Reshaping a minibinder's interface with aldoketomutase

An arginine stood on a helix of the target, aldoketomutase, with small alanines and acidic side chains for neighbors and a glycine and a leucine a turn further along. A 90-residue minibinder was modelled against this patch and the nearby loops.

Target sequence: MAKAIHTMIRVLDEGKSVSFYDQAFGLKIAERIDFESFTLVYLRNDEADFEVELTINKGRTEPYDLGDGYGHLAFVVDELDAEHARFTGLGFKVGKLVDFKNGDVQVARFFFVEDPDGYKIEVIQHGGRYV

Starting binder: SRKMTKSSKLYILRGFLIVVKNRKPKSEGLKKAKKALIKIIKELIKMVENDEPDLSKPLRDMERVLEENFDLKEDIIAAGLLALVKAMRQ

Modelled complex:
Amino acid sequence: MAKAIHTMIRVLDEGKSVSFYDQAFGLKIAERIDFESFTLVYLRNDEADFEVELTINKGRTEPYDLGDGYGHLAFVVDELDAEHARFTGLGFKVGKLVDFKNGDVQVARFFFVEDPDGYKIEVIQHGGRYV
Amino acid sequence: SRKMTKSSKLYILRGFLIVVKNRKPKSEGLKKAKKALIKIIKELIKMVENDEPDLSKPLRDMERVLEENFDLKEDIIAAGLLALVKAMRQ
Repeated sequence: MAKAIHTMIRVLDEGKSVSFYDQAFGLKIAERIDFESFTLVYLRNDEADFEVELTINKGRTEPYDLGDGYGHLAFVVDELDAEHARFTGLGFKVGKLVDFKNGDVQVARFFFVEDPDGYKIEVIQHGGRYV
Repeated sequence: SRKMTKSSKLYILRGFLIVVKNRKPKSEGLKKAKKALIKIIKELIKMVENDEPDLSKPLRDMERVLEENFDLKEDIIAAGLLALVKAMRQ
């Protein structure tokens, strides 16, 4: 039996990323480990044990190449329209609200937001299978 | 949709407090509306922190301020606050 415990992303600026994940999703620093050439920061909130692991490579200034195979993290939220407005008001780079359907059946409602390094994050209305 | 948890209510209210405080109103009417929204959001935060069972009055007050002072078709922030009011109403 296995448990998913985190996903890792590489970020250029620790402060910008910590601030973004706190403001967007209420993720707080659970642990910070500082090595000679890089720092690891573990972010979580009280909603789950699963964490976002930030890797900050010391001395790097060039943006990361995210490639063509990168997916996205997804977060479920209680009130999507309010969150979309809040993210917009905070100045985040947000996409439009999407009503995702299969034929006439609504599958999900969501929008994407970009973090400071350009990682797209799906924000999904709580409901159906997205709980 | 499901009822919002206490932590969800607090998190989104605190976020909107930041958003509203940072808005730059263009008229005296909008300046007064901004001050009223800040006051009501702060009241809601305190009531949720204290597990107050009935949020009806401040929610009605916010709805009234939003409907009377903002173009809810054009103002995404005001529309989002109204959506929050409706979600928090029991």

Every structure and outcome here reflects a computed view of the interface, and none was measured in a laboratory.

At the start, the binder met the target through its N-terminal loop and helices 1 and 4. Each candidate made one or two swaps in the working design, meaning the best binder so far, and was compared with it.

The first candidate was A87F in binder helix 4, where alanine rested against target E79. The result was predicted to be a far tighter binder than the starting design. The phenylalanine covered target D78 as well as E79, although binder S8 lost its hydrogen bond to D78 and binder I12 left target A82. Acidic side chains have carbon stems, and the broad ring probably covered these better than a methyl group could. A87F entered the working design.

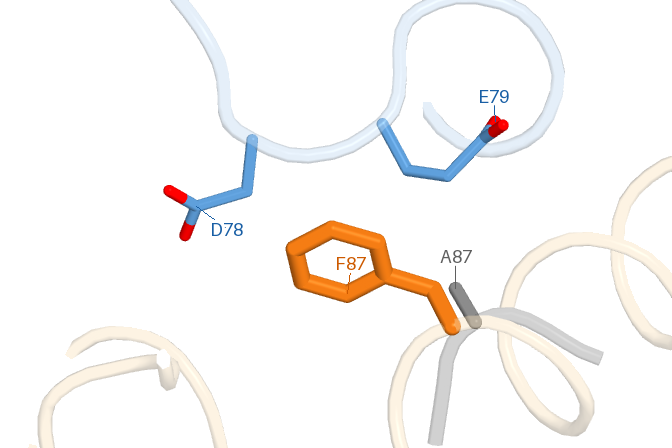
A87F beside target D78 and E79, with the old side chain gray, the new one orange and target residues blue. Dashes in these pictures mark polar contacts in a single prediction; the description keeps to bonds found in a majority of the models.

F16E replaced a helix 1 ring that lay across target A82, A85 and R86. Once it was introduced, the predicted interaction weakened sharply. The glutamate touched only R86, without forming a salt bridge, and binder I77 lost contact with target A85. The alanines likely needed a nonpolar cover that a carboxylate could not supply, and F16 stayed.

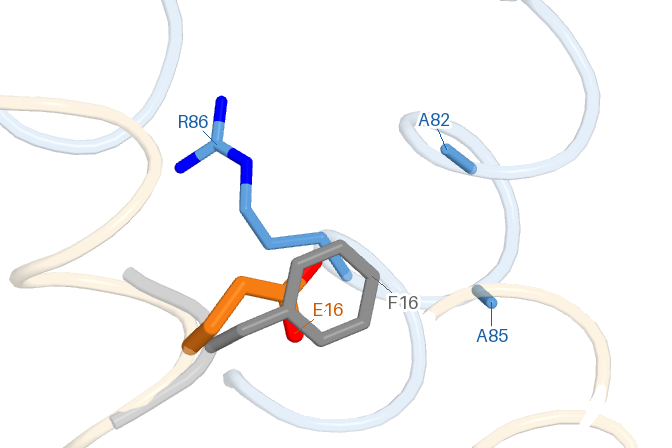
F16E with target A82, A85 and R86.

Y11R/I12M changed neighbors in helix 1. The tyrosine had hydrogen-bonded to the backbone of target Q23 and leaned on F25, G26 and R86, while the isoleucine touched target E83. The predicted affinity conferred by the pair exceeded that of the working design. The arginine formed a salt bridge with target E83, bonded to the A24 backbone and kept contact with F25, despite lying near the positive R86. The methionine spread over target A82, E83 and R86. Charge pairing and wider packing may both have helped, and the swaps were carried forward together.

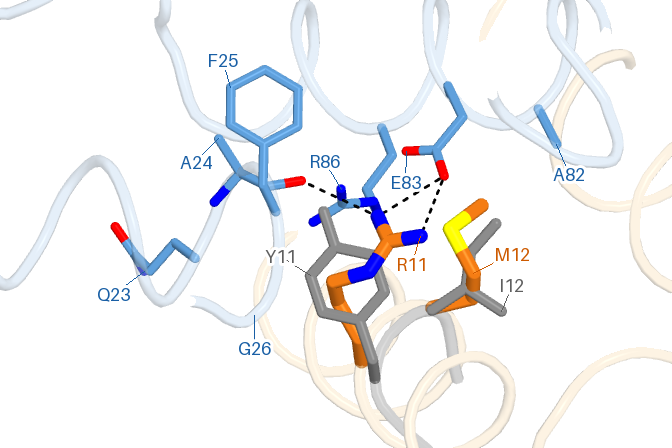
Y11R/I12M among target Q23 to G26, A82, E83 and R86.

R2Y altered the binder's N-terminal loop, where arginine made a salt bridge with target D78 and a hydrogen bond with H126. The variant's modelled grip neither tightened nor loosened appreciably. Tyrosine hydrogen-bonded to D78 and lay against both residues, so either these contacts compensated or the salt bridge had contributed little. R2 remained.

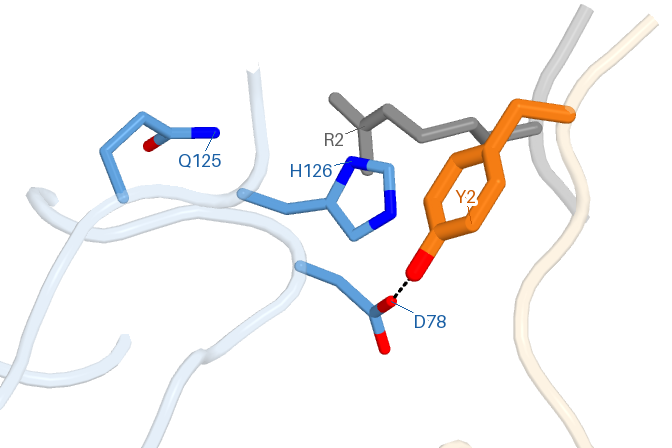
R2Y near target D78, Q125 and H126.

I76V shortened a helix 4 side chain that only grazed target A85. Carrying it, the binder formed a predicted interaction that roughly matched that of the working design. Valine settled more closely against A85, but this small adjustment seemed to matter little and was not adopted.

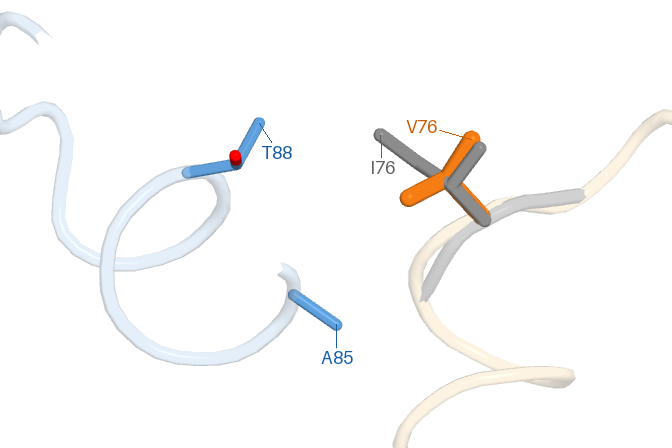
I76V beside target A85 and T88.

The next candidate was T5Y/G80N. The loop threonine had hydrogen-bonded to target E47, and the helix 4 glycine had skimmed target D81, A82 and A85. The resulting binder was predicted to be looser than the working design. Tyrosine touched E47 without the bond, and asparagine pressed against the residues the glycine had skimmed. Binder S7 gained a bond to E47, but binder M4 and F16 lost contact with target D78 and A85, respectively, and binder R14 approached the target's like-charged K28. Added bulk at either site may have shifted the binder, and neither swap was kept.

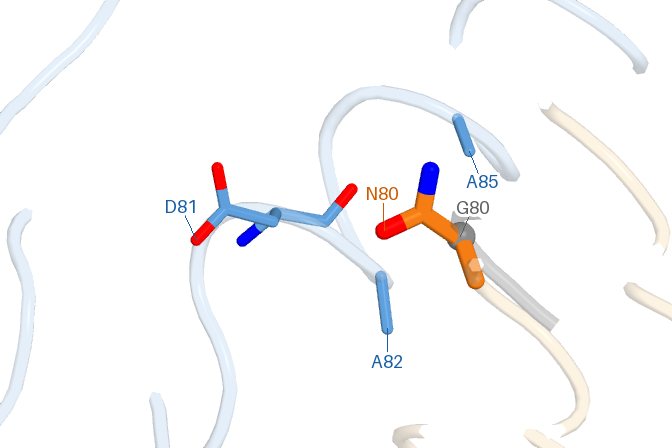
G80N facing target D81, A82 and A85.

I18V trimmed a helix 1 residue resting on target L90. With this swap in place, the computed interaction persisted essentially unaltered. Valine still reached L90, suggesting that the extra carbon was dispensable. The working design retained I18.

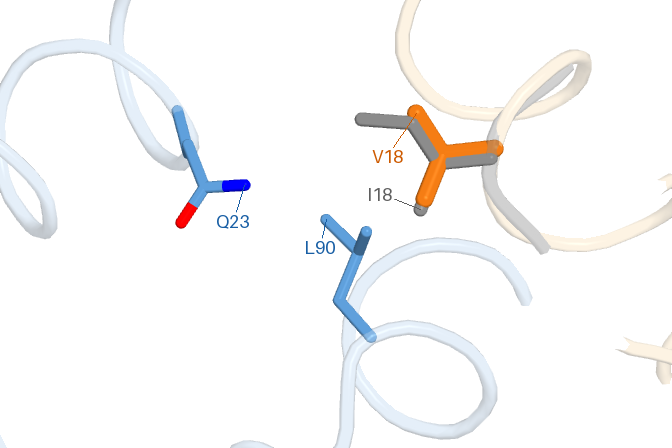
I18V with target Q23 and L90.

R2Q returned to the loop arginine that engaged target D78 and H126. Its predicted affinity about equalled that of the working design. Glutamine hydrogen-bonded to both residues, so a positive charge appeared unnecessary here. The swap was not carried forward.

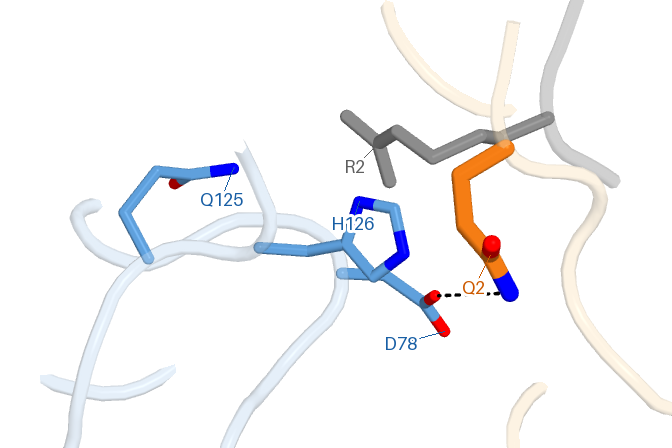
R2Q near target D78, Q125 and H126.

R11S replaced the helix 1 arginine that spanned target E83, F25 and the A24 backbone. The variant's modelled grip loosened. Serine merely brushed target Q23 and R86, and binder S7 and S8 lost their respective hydrogen bonds to target D46 and E47. This single swap supported a role for the arginine itself, whose reach and charge probably also steadied the start of the helix. R11 stayed.

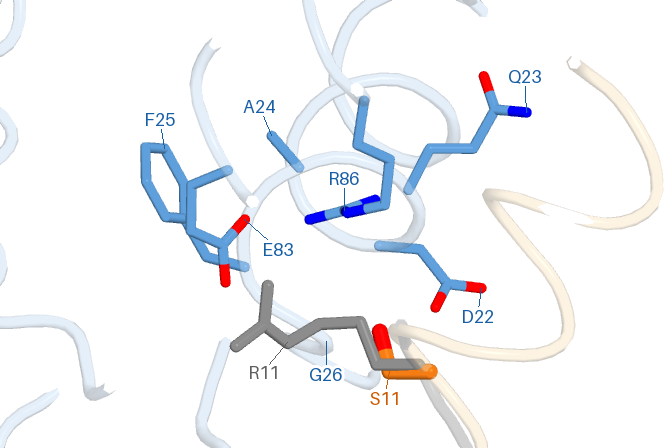
R11S among target D22 to G26, E83 and R86.

M12D/I76F changed the methionine lying over target A82, E83 and R86, along with the isoleucine at the edge of target A85. Carrying both swaps, the binder formed a weaker predicted interaction than the working design. Aspartate made a salt bridge with R86 but sat close to the negative E83, while phenylalanine reached target A85 and T88. Binder R11 moved against R86 and lost its bond to the target A24 backbone. Repulsion and lost nonpolar cover may have outweighed the new salt bridge, although the ring could also have contributed. Both swaps were dropped.

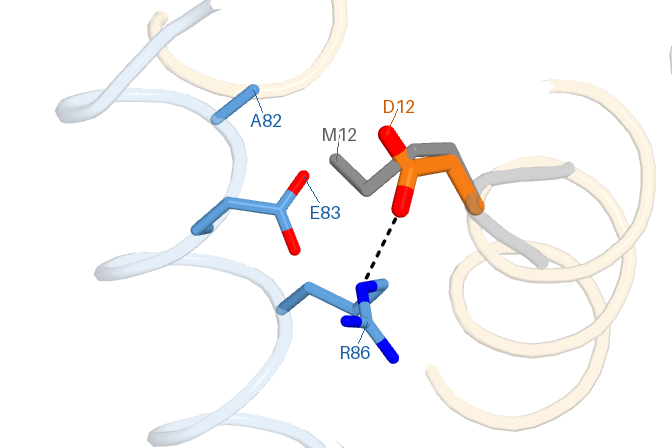
M12D facing target A82, E83 and R86.

Another candidate, R2Q/F87Y, combined swaps at the arginine beside target D78 and H126 and the ring over target D78 and E79. It was predicted to be about as tight a binder as the working design, which stayed unchanged. Tyrosine preserved the ring's contacts, whereas glutamine this time scarcely reached D78. This suggested that the bonds made by binder position 2 were optional.

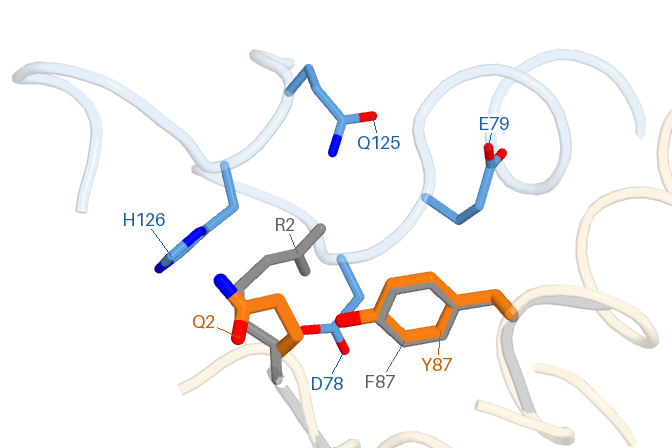
R2Q/F87Y with target D78, E79, Q125 and H126.

T5S removed a methyl group from the loop threonine that touched and hydrogen-bonded to target E47. Once it was introduced, the predicted interaction remained much the same. Serine kept the bond without the packing, so the hydroxyl seemed sufficient. T5 was retained.

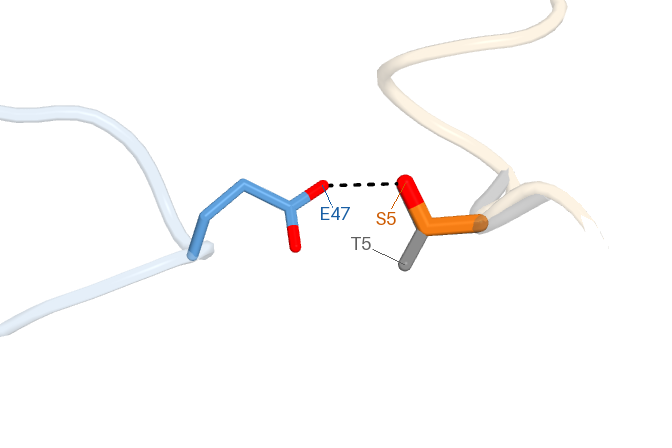
T5S beside target E47.

R11W/L84H replaced the arginine paired with target E83 and a helix 4 leucine in faint contact with target A82. The computed affinity trailed far behind that of the working design. Tryptophan lay against target A24, F25, G26 and R86 and hydrogen-bonded to E83, while histidine bonded to target E79. Binder V19 and I77 also gained contacts, but the salt bridge vanished, as did binder M4's contact with target D78 and the bonds from binder T5 and S7 to target E47 and D46. The binder may have tilted away from those acidic loops, with either swap responsible. The pair was discarded.

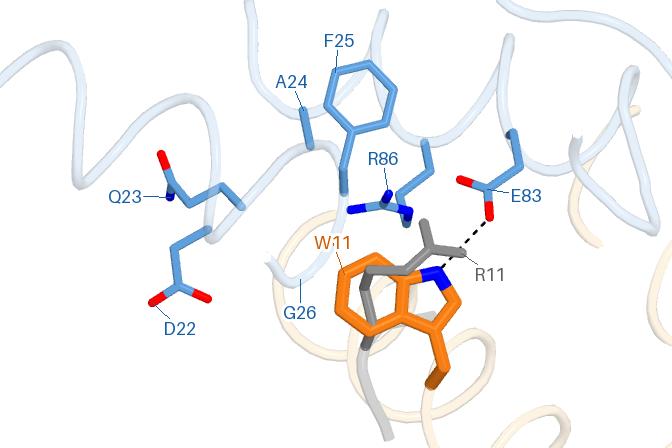
R11W among target D22 to G26, E83 and R86.

R11Q/V19Q changed the same arginine and, further along helix 1, the valine resting on target G89 and L90. The variant's predicted grip loosened greatly. Its placement on the target was too uncertain for new contacts to be read. Losing a charge pair and a nonpolar contact together was a plausible cause, but only a conjecture, and neither swap was kept.

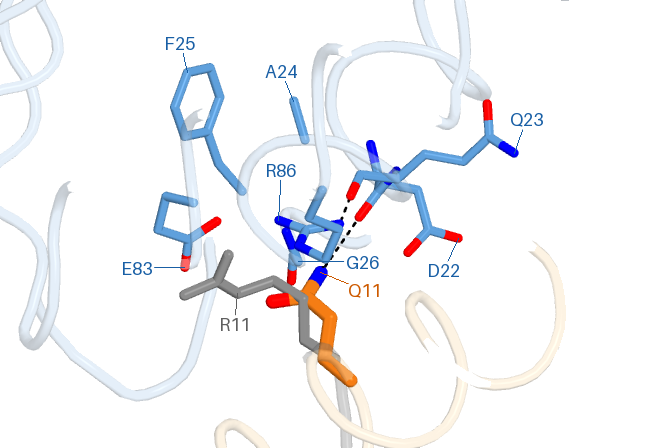
R11Q with target D22 to G26, E83 and R86.

M12S/F87M exchanged the methionine covering target A82, E83 and R86 and the phenylalanine covering target D78 and E79. With these swaps, the binder's modelled interaction was weaker than that of the working design. Serine offered only a hydrogen bond to E83, and the new methionine touched only E79. Binder R11 lost its salt bridge and backbone bond, and binder S7 its bond to target D46. Reduced coverage at either position could have been the cause, and serine may have competed with R11 for E83. The pair was set aside.

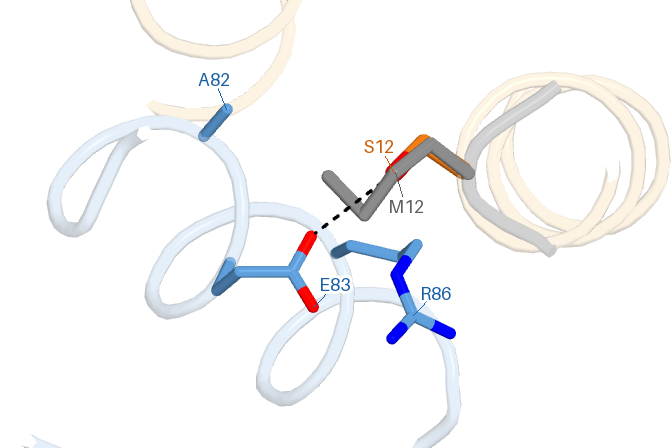
M12S facing target A82, E83 and R86.

Next came S8P/R11Q in helix 1, replacing the serine bonded to target E47 and the arginine paired with target E83. The result was predicted to be a far looser binder than the working design. Proline hardly met target E47 and D78, and glutamine bonded to the backbone of target D22 and Q23, leaving E83. Binder T5 and S7 also lost their bonds to the target's acidic loop. Proline lacks a hydroxyl and can distort a helix, which may have compounded the loss of arginine. Neither swap was retained.

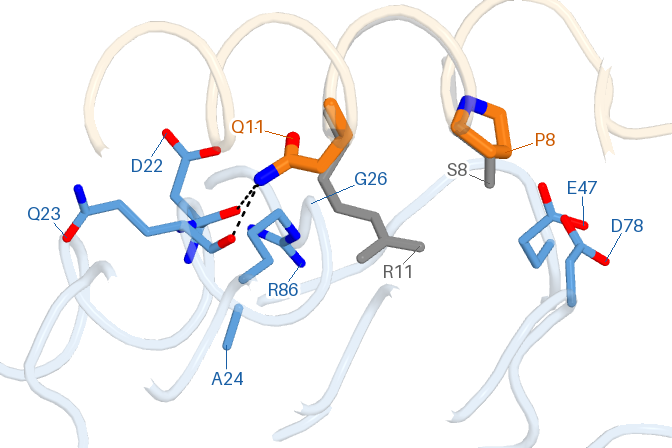
S8P/R11Q near target D22, Q23, E47, D78 and R86.

M12V put a shorter, branched side chain where methionine spanned target A82, E83 and R86. After this swap, the predicted interaction persisted at about the same strength. Valine touched only R86, which suggested that nonpolar character mattered more here than full coverage. M12 remained.

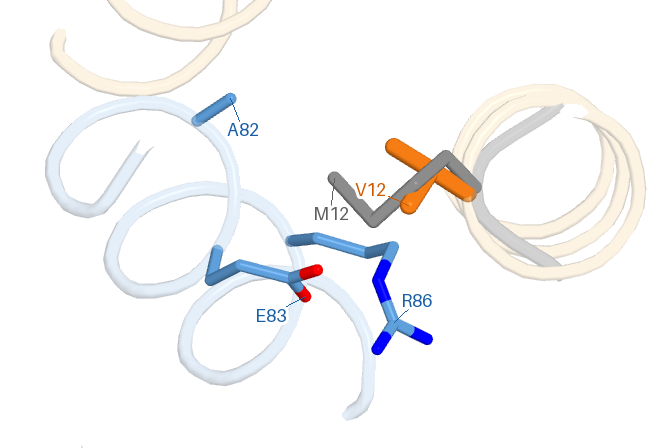
M12V facing target A82, E83 and R86.

F87Y, now alone, added a hydroxyl to the helix 4 ring over target D78 and E79. The expected affinity roughly equalled that of the working design. Tyrosine covered the same residues, and binder R2 lost its hydrogen bond to target H126 without evident cost. The shared aromatic ring was probably what counted, and F87 stayed.

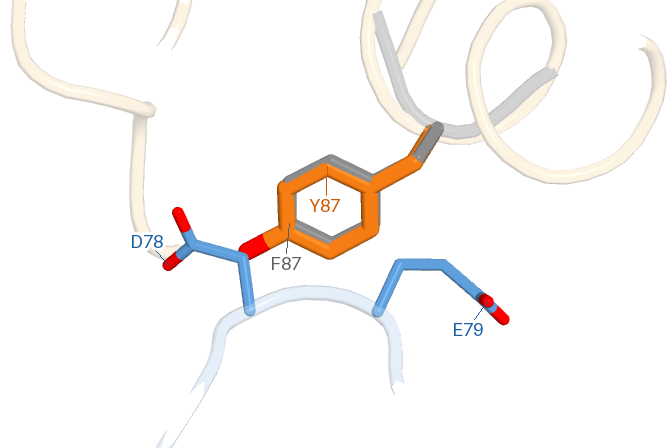
F87Y beside target D78 and E79.

R2N shortened the loop residue that reached target D78 and H126. The variant's computed grip was neither noticeably tighter nor looser, and the swap was not adopted. Asparagine made no lasting contact with the target, the clearest sign that this position probably added little.

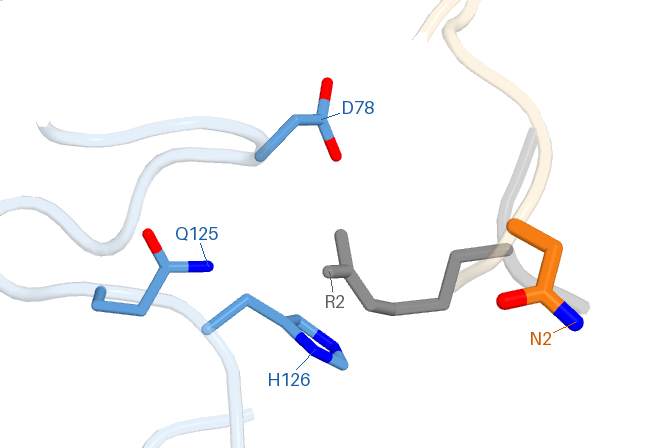
R2N near target D78, Q125 and H126.

The best design overall carried Y11R/I12M/A87F. Its interface was modelled with confidence, and it was predicted to bind far more tightly than the starting binder.

Final sequence: SRKMTKSSKLRMLRGFLIVVKNRKPKSEGLKKAKKALIKIIKELIKMVENDEPDLSKPLRDMERVLEENFDLKEDIIAAGLLALVKFMRQ

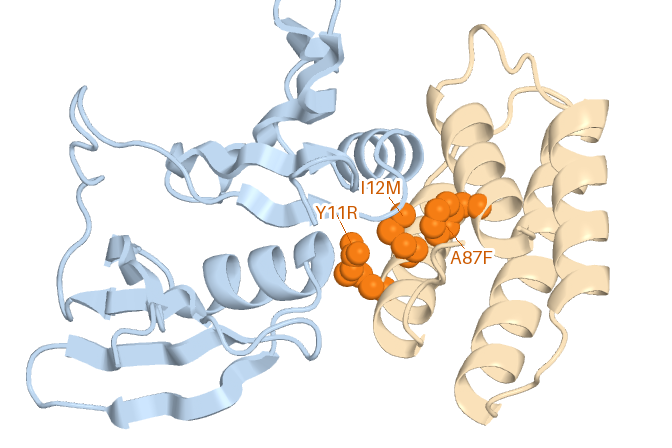
The final complex, with the target pale blue, the binder pale orange and the side chains changed by Y11R/I12M/A87F as orange spheres.

The predictions favored an interface carried by binder positions 11, 12, 16 and 87. Position 87 suited an aromatic ring, phenylalanine or tyrosine, over target D78 and E79, and position 16 suited phenylalanine across target A82, A85 and R86. Position 11 did best with arginine, long enough to join target E83 to the A24 backbone, while position 12 accepted a nonpolar methionine or valine. Small hydroxyl side chains at binder positions 5, 7 and 8 bonded to target D46 and E47, and several weaker candidates lost some of these bonds. Binder position 2 tolerated varied replacements, and positions 18 and 76 accepted valine.

The predictions disfavored glutamate at binder position 16 and every tested replacement of R11. On the less certain evidence of paired swaps, they also argued against small polar residues at position 12, proline at 8, glutamine at 19, histidine at 84, methionine at 87 and added bulk at 5 or 80. Above all, they favored keeping nonpolar cover on the target's helix, an arginine paired with its E83 and a ring over its D78 and E79.